Redesigning a minibinder against glutathione S-transferase

The target is glutathione S-transferase from fabids.

Target sequence: MAKGQKRLSSLGGNSAIGPENSEAQDLAPIFGPFFELTAGEEREKTIQAVLENLKILEEQGLGDKKFFGGETISLVDITHGWLPHWFEAIEEMVGVKVLEASTLPRLHAWVQNFKQVPVIKDNLPDYQKLLAHMTRLRKSRVPDQV

Starting binder: MSKKYLFRLVKYFLKFYLKNFSKEEKRTFIKIAKAYMKENPDIDEEYEKIVEKYIEEMEKALQ

The predicted pose of the binder on its target:
Amino acid sequence: MAKGQKRLSSLGGNSAIGPENSEAQDLAPIFGPFFELTAGEEREKTIQAVLENLKILEEQGLGDKKFFGGETISLVDITHGWLPHWFEAIEEMVGVKVLEASTLPRLHAWVQNFKQVPVIKDNLPDYQKLLAHMTRLRKSRVPDQV
Amino acid sequence: MSKKYLFRLVKYFLKFYLKNFSKEEKRTFIKIAKAYMKENPDIDEEYEKIVEKYIEEMEKALQ
């Protein structure tokens, strides 16, 4: 864990930023295991891990803010913002709903607000093209999904 | 939420985009992110470097 900050924070290589241990993200990246979700023993564990990570993002990242940047979007919103559209497509493909107003009310509201930002709204991918693309990708990665 | 966790999450998101976005989606993400970074010089430097790194990888994937 070096303190890598050389211009803003660096007092001798602060590496507190970067791969870290234990908290809620000890497990899988949010999207890989969920994208490849299948029936079987690991299904429920994967769903719970995704939910847990999204709850941490909601509670500790977003908090009570409209956007991660506060009243307006920031780079954090942009880097996370394509997820809501993709996440919906993944949910449809694997047959489970995780990101709902009842379970993740603030993240769900953020999704709606983010999609209405003009530069985002004007550039959202066509959902049916997205879904077709993702279905083909998933089929190539989960070959025994019959 | 700590900056450590946030930075780890953004790396997973960017890696997912690099692996799974179509060419059109990659181009759109790159366009929006670059425009934002040009207009907003007050971004956390380490966060911006992470984003720039993955944008470069996406550009290589697009040729």
């Amino acid at each position: 864990m070096a303190k890598g900050q050389k211009r803003l924070s660096s007092l001798g290589g602060n590496s507190a930023i970067g791969p870290e241990n234990s908290e809620a993200q000890d497990l899988a990246p949010i999207f890989g295991p969920f994208f490849e979700l299948t029936a079987g023993e690991e299904r429920e564990k994967t769903i719970q891990a995704v939910l847990e990570n999204l709850k941490i993002l909601e509670e500790q990242g977003l908090g009570d803010k409209k956007f991660f940047g506060g009243e307006t979007i920031s780079l954090v919103d942009i880097t996370h913002g394509w997820l809501p559209h993709w996440f919906e497509a993944i949910e449809e493909m694997v047959g489970v709903k995780v990101l709902e107003a009842s379970t993740l009310p603030r993240l769900h509201a953020w999704v709606q607000n983010f999609k209405q930002v003009p530069v985002i709204k004007d550039n959202l991918p066509d959902y049916q093209k997205l879904l077709a693309h993702m279905t083909r990708l998933r089929k190539s990665r989960v070959p025994d999904q019959v | 939420m700590s900056k450590k966790y946030l930075f780890r999450l953004v790396k997973y998101f960017l890696k997912f985009y690099l692996k799974n976005f179509s060419k059109e989606e990659k181009r759109t993400f790159i366009k929006i992110a670059k425009a934002y970074m040009k207009e907003n010089p007050d971004i956390d430097e380490e966060y911006e470097k992470i984003v720039e790194k993955y944008i470069e990888e996406m550009e290589k994937a697009l040729q």

Every structure and every effect on binding here is computed by a model, not measured.

Problem 1. Each round alters the template, the best design so far, initially the starting binder. What do the binder substitutions Tyr36Leu, Glu48Asn and Lys49Met do?

Solution. Predicted affinity falls sharply, so the template stands. In helix 2, Tyr36 lies against target Ser74, Leu75 and Ile78; leucine loses Leu75, and the binder shifts. Positions 48 and 49 hardly engage the target, making the missing ring the likeliest cause.

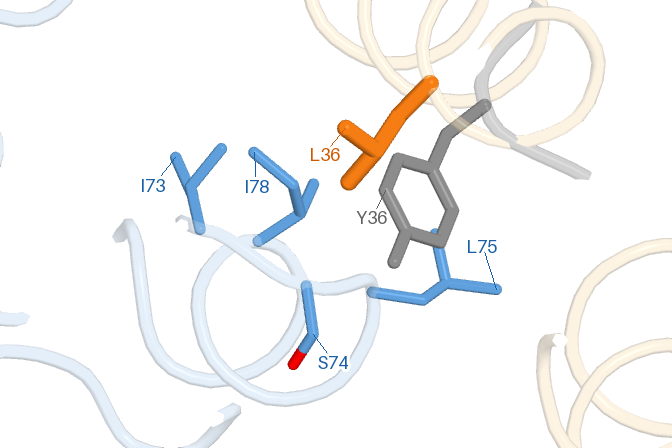
Tyr36Leu beside target Ser74, Leu75 and Ile78, with the old side chain gray, the new one orange and target residues blue. Only one of the repeated predictions is pictured each time, with dashes for its possible hydrogen bonds; the description keeps to bonds found in a majority of the models.

Problem 2. How do Tyr5Trp and Phe21Met fare?

Solution. Computed binding goes down. In helix 1, Trp5 exchanges tyrosine's hydrogen bond to target Asn53 and contact with Ile56 for contacts with Glu23 and Leu27. Loop residue Met21 still meets target Trp82 and Trp86. Either substitution could be responsible.

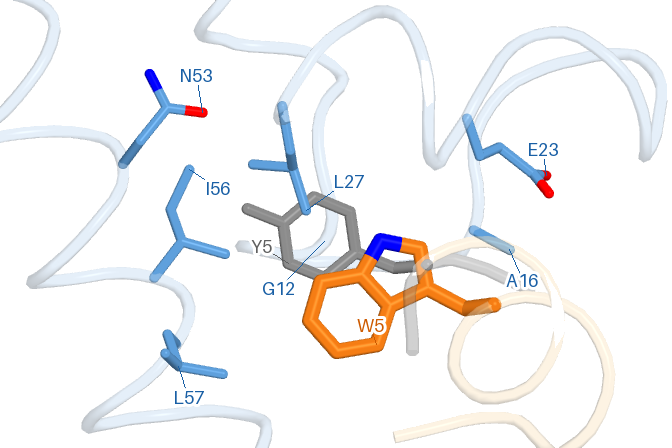
Tyr5Trp among target Glu23, Leu27, Asn53 and Ile56.

Problem 3. What follows from Phe16Leu with Tyr47Phe?

Solution. Predicted affinity is much lower. Leu16 still reaches target Trp86, but Phe47 in helix 3 lacks the hydroxyl that bonded to target Thr79, and it also leaves Leu75. That bond may matter, though its loss is not isolated.

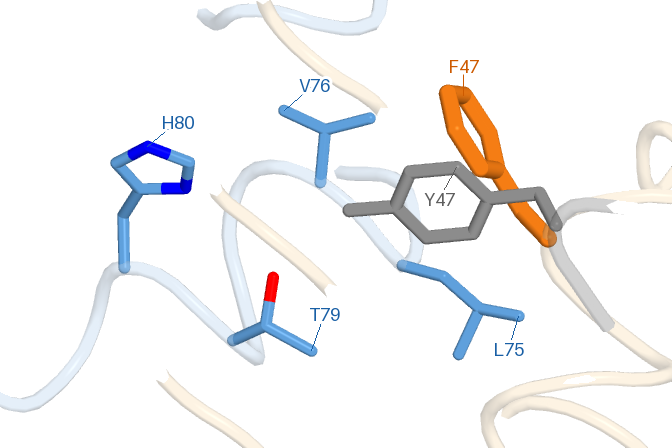
Tyr47Phe near target Leu75, Val76 and Thr79.

Problem 4. What if Tyr5Trp is paired with Leu9Arg?

Solution. Predicted affinity is about the same, and neither is kept. Trp5 again loses the bond to target Asn53, while Arg9 hydrogen-bonds to target His80, which leucine only grazed. A gain may be offsetting a loss.

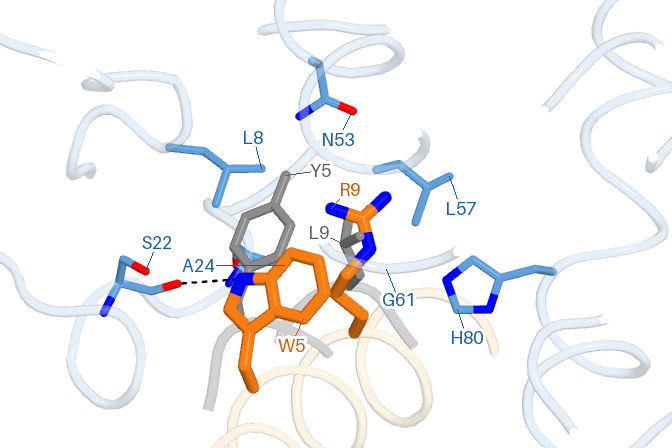
Tyr5Trp and Leu9Arg with target Asn53, Leu57 and His80.

Problem 5. What is the effect of Phe13Leu and Glu45Lys?

Solution. Computed binding holds steady, and the template stays. Leu13 preserves the helix 1 contacts with target Phe31, His80 and Leu83, suggesting that a smaller hydrophobic side chain suffices. Position 45 makes no lasting contact either way.

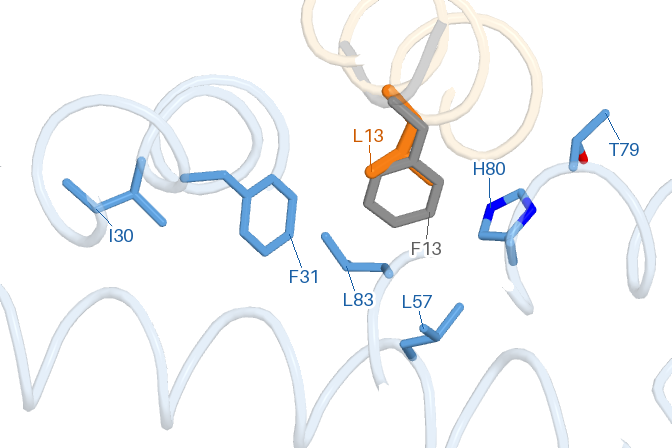
Phe13Leu beside target Phe31, His80 and Leu83.

Problem 6. How does the binder respond to Tyr12Asp, Glu25Pro and Lys49Glu?

Solution. It is far less likely to bind, by the model. Asp12 meets target Leu27 instead of Pro29, Pro25 loses glutamate's hydrogen bond to target Trp86, and the binder moves. Proline, lacking a backbone NH, may also disturb helix 2. Position 49 stays off the interface.

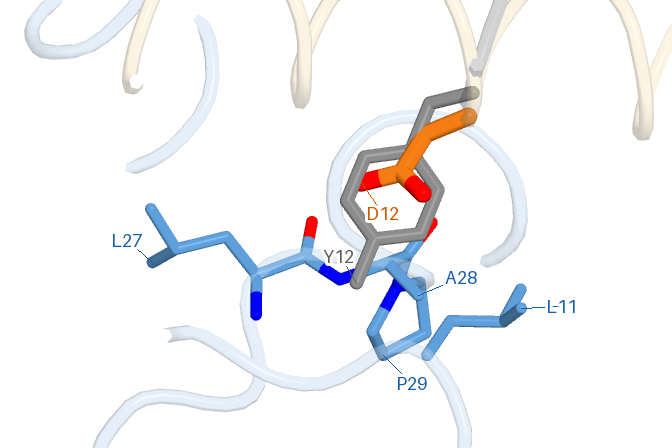
Tyr12Asp near target Leu27, Ala28 and Pro29.

Problem 7. What comes of Lys4Met, Tyr5Phe and Phe21Tyr?

Solution. Together they are predicted to diminish binding. Met4 loses touch with target Glu20, Phe5 has no hydroxyl for target Asn53, and Tyr21 keeps target Trp86 but not Trp82. Their shares in the outcome cannot be separated.

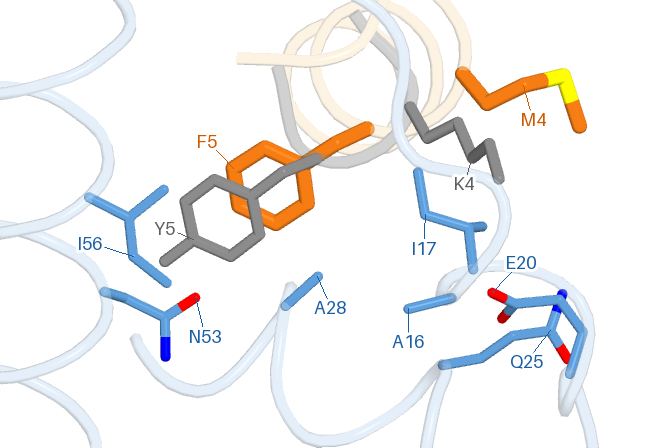
Tyr5Phe and Lys4Met with target Glu20, Asn53 and Ile56.

Problem 8. What happens with Leu9Arg, Thr28Ser and Met37Ile?

Solution. Predicted affinity rises, and all three enter the template. Arg9 lays its long chain along target Leu27, Leu57 and His80, and hydrogen-bonds to Asn53 and His80. In helix 2, Ser28 gains a bond to the backbone of target Asn123, while Ile37 loosens contact with target Leu75. The new bonds plausibly help, but no single substitution can be credited.

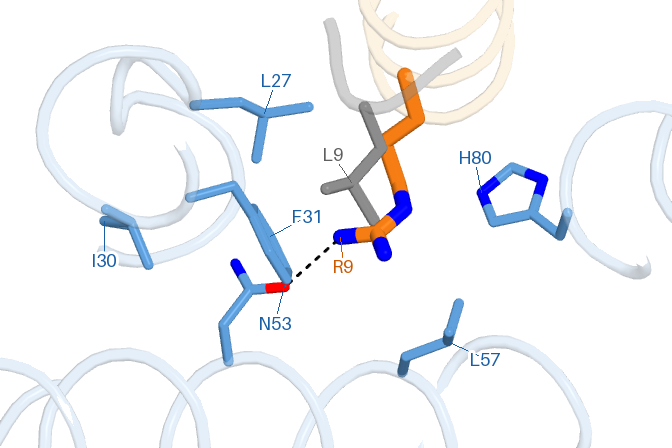
Leu9Arg among target Leu27, Asn53, Leu57 and His80.

Problem 9. How do Leu14Ile, Ile32Leu and Tyr36Ile compare with this template?

Solution. Computed binding goes down steeply. Ile14 loses target Thr79, Leu32 trades target Trp82 for Val119, and Ile36 cannot make the hydrogen bond that Tyr36 now forms with the backbone of target Ile73. Hydrophobic character alone seems insufficient without the matching shape and polar group.

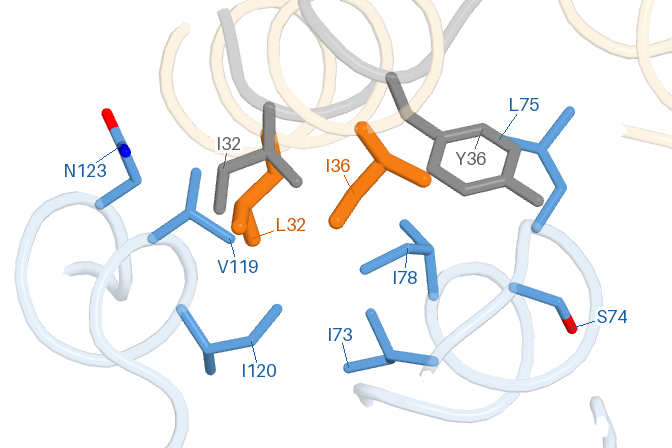
Ile32Leu and Tyr36Ile with target Ile73, Ile78, Val119 and Ile120.

Problem 10. What do Phe13Ala and Ser28Glu do?

Solution. Predicted affinity is far lower. Ala13 gives up target Phe31, His80 and Leu83, Glu28 loses serine's contacts, including the bond to target Asn123, and the binder repositions. An emptied hydrophobic site and a long, charged replacement for serine could both contribute.

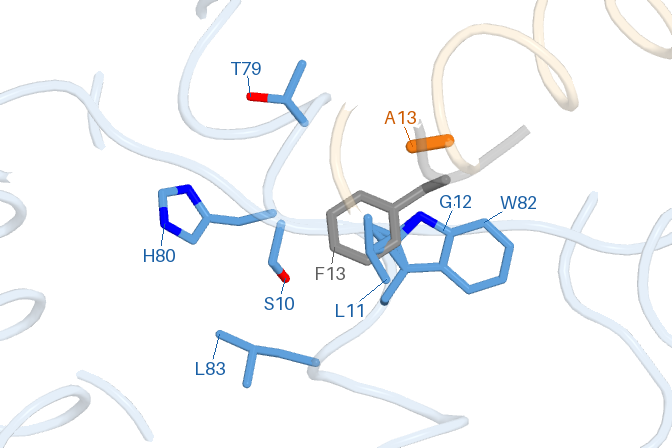
Phe13Ala near target His80, Trp82 and Leu83.

Problem 11. What does Phe13Leu do alone?

Solution. Predicted affinity is essentially unchanged, and Phe13 stays. Leucine retains target His80 and Leu83 and meets Leu27 in place of Phe31. As in round 5, the aromatic ring appears dispensable if enough hydrophobic bulk remains.

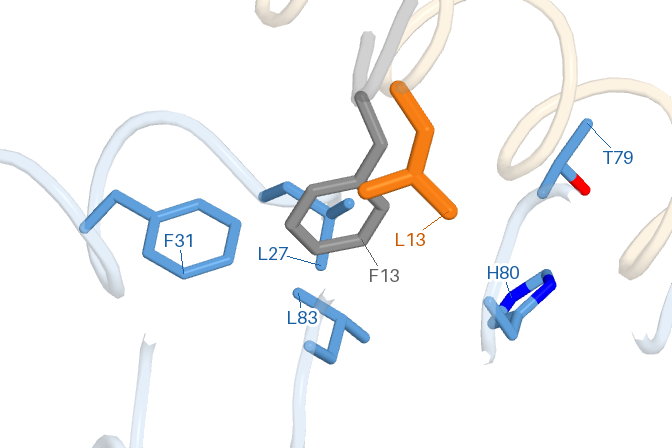
Phe13Leu with target Leu27, Phe31, His80 and Leu83.

Problem 12. How do Arg9Leu, Tyr36Arg and Ile43Met fare?

Solution. By the model, the design is much less likely to bind. Leu9 cannot hydrogen-bond to target Asn53 or His80. Arg36 loses target Ser74, Leu75 and the backbone bond to Ile73, and loop residue Met43 moves from target Leu75 to Ser74. Blame cannot be assigned, but replacing Tyr36 again accompanies a large drop.

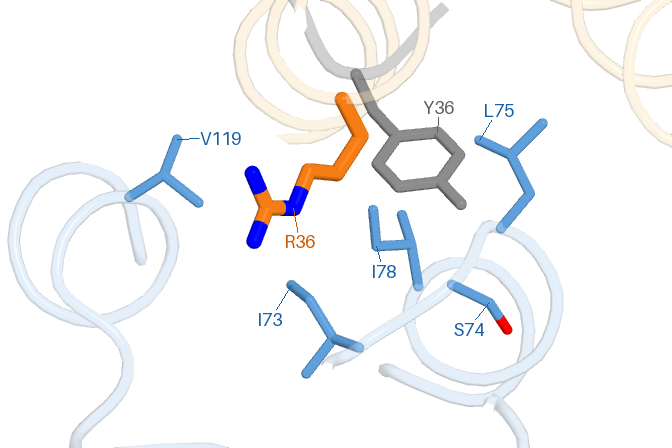
Tyr36Arg beside target Ile73, Ser74, Leu75 and Ile78.

Problem 13. What results from Tyr5His, Leu6Val and Arg9Val?

Solution. These helix 1 substitutions are predicted to diminish binding greatly. His5 bonds to the backbone of target Gln25 instead of to Asn53, Val6 has no stable partner, and Val9 only brushes target Leu27 and His80. The shorter side chains probably cannot span the gap to the old partners.

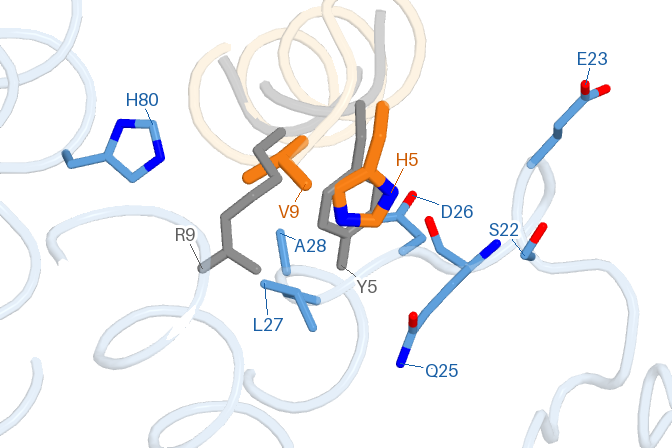
Arg9Val and Tyr5His with target Gln25, Leu27 and His80.

Problem 14. What about Ser28Asn with Glu48Ile?

Solution. Predicted affinity falls. Asn28 keeps the backbone bond to target Asn123 but loses Pro125, and Ile48 drops a marginal contact with target Leu75. The smaller serine may fit better, although these modest changes leave the cause uncertain.

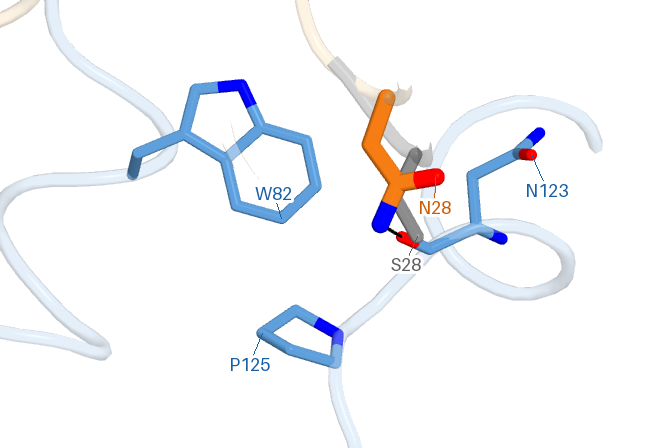
Ser28Asn near target Trp82, Asn123 and Pro125.

Problem 15. What is the effect of Ser2Asn and Arg9Gln?

Solution. Computed binding stays about level, and neither is adopted. Gln9 lacks arginine's bonds to target Asn53 and His80, while Asn2 switches its hydrogen bonding from target Glu23 to the Gln60 backbone. Either new contacts compensate, or arginine's bonds matter less than they appear to.

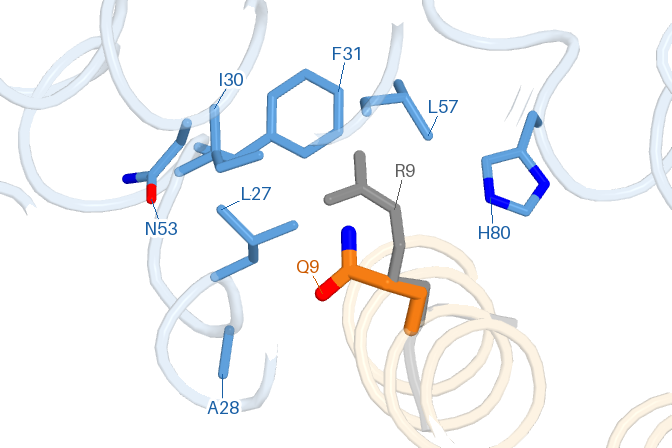
Arg9Gln among target Leu27, Ile30, Asn53 and His80.

Problem 16. What happens with Leu6Met and Tyr12Lys?

Solution. Predicted affinity is much the same, leaving the template as it is. Met6 reaches target Phe68 and Val76, while Lys12 keeps target Ala28 but trades Leu27 and Phe31 for Asp26. Hydrophobic contact gained at one position may balance that lost at the other.

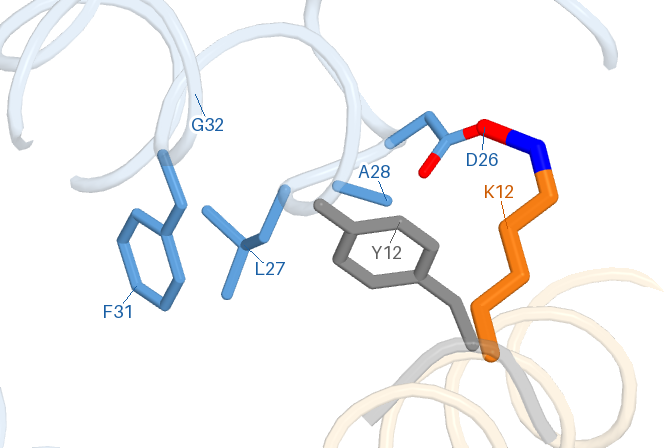
Tyr12Lys beside target Asp26, Leu27, Ala28 and Phe31.

Problem 17. What does Phe21Met do alone?

Solution. Predicted affinity is lower. The flexible methionine keeps target Trp86 but loses Trp82, and forms no hydrogen bond in return. The substitution is isolated, yet the lost contact need not be the explanation.

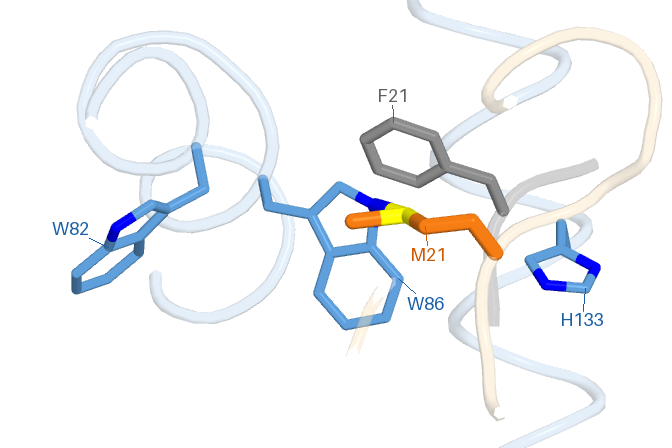
Phe21Met near target Trp82, Trp86 and His133.

Problem 18. What does Phe21Asp do alone?

Solution. Computed binding goes up, and Asp21 joins the template. It too loses target Trp82, but it accepts a hydrogen bond from Trp86, and binder Glu24 gains one to the backbone of target Asp126. Set against methionine, this suggests that a polar partner for the tryptophan's ring NH outweighs hydrophobic bulk in this loop.

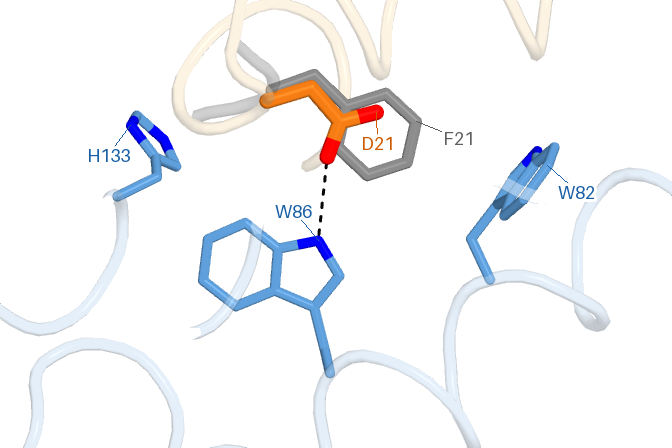
Phe21Asp near target Trp82, Trp86 and His133.

Problem 19. How do Arg8Lys and Lys31Met fare?

Solution. The pair is predicted to boost binding, and both are kept. In helix 1, Lys8 forms a salt bridge with target Asp26, replacing arginine's bond to the backbone of target Glu23. Met31 rests against target Asn123 as lysine did. The charge pair is the more visible explanation, though it is not tested alone.

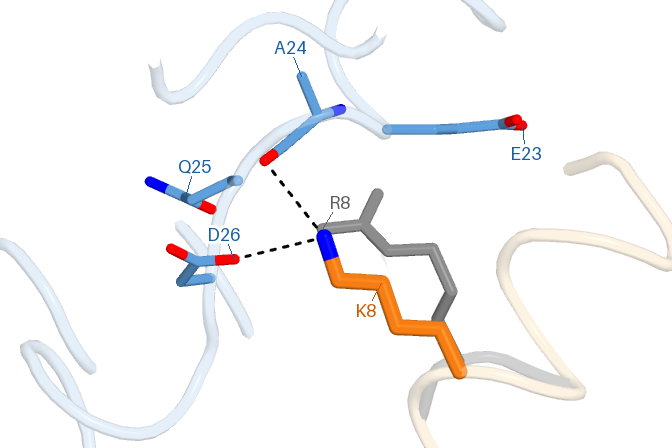
Arg8Lys beside target Glu23 and Asp26.

The best design carries Arg8Lys, Leu9Arg, Phe21Asp, Thr28Ser, Lys31Met and Met37Ile, and its predicted affinity is far higher than the starting binder's, with a confidently modelled interface.

Final binder: MSKKYLFKRVKYFLKFYLKNDSKEEKRSFIMIAKAYIKENPDIDEEYEKIVEKYIEEMEKALQ

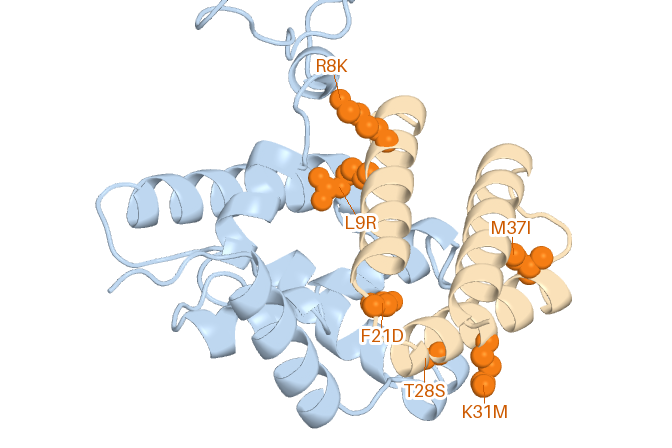
The final complex, with the target pale blue, the binder pale orange and side chains that differ from the start as orange spheres.

Against this target, the predictions favor a hydrophobic center edged with well-placed polar groups. Binder Val10, Phe13, Leu14, Phe16, Tyr17, Phe29 and Ile32 cover the target stretch from Val76 to Trp86, and position 13 accepts phenylalanine or leucine. Tyrosines at 36 and 47 flank target Leu75, and every round replacing either fares far worse, though always alongside other substitutions.

Around that center, the favored design offers Tyr5 and Arg9 to target Asn53, Lys8 to target Asp26, a short acceptor at 21 to target Trp86, and a small serine at 28 to the backbone of target Asn123. Of these, only Asp21 is supported by a single substitution, and glutamine may also serve at 9. The predictions argue against methionine at 21 and, on evidence from combined substitutions, against alanine at 13, proline at 25, leucine or valine at 9, and larger side chains at 28.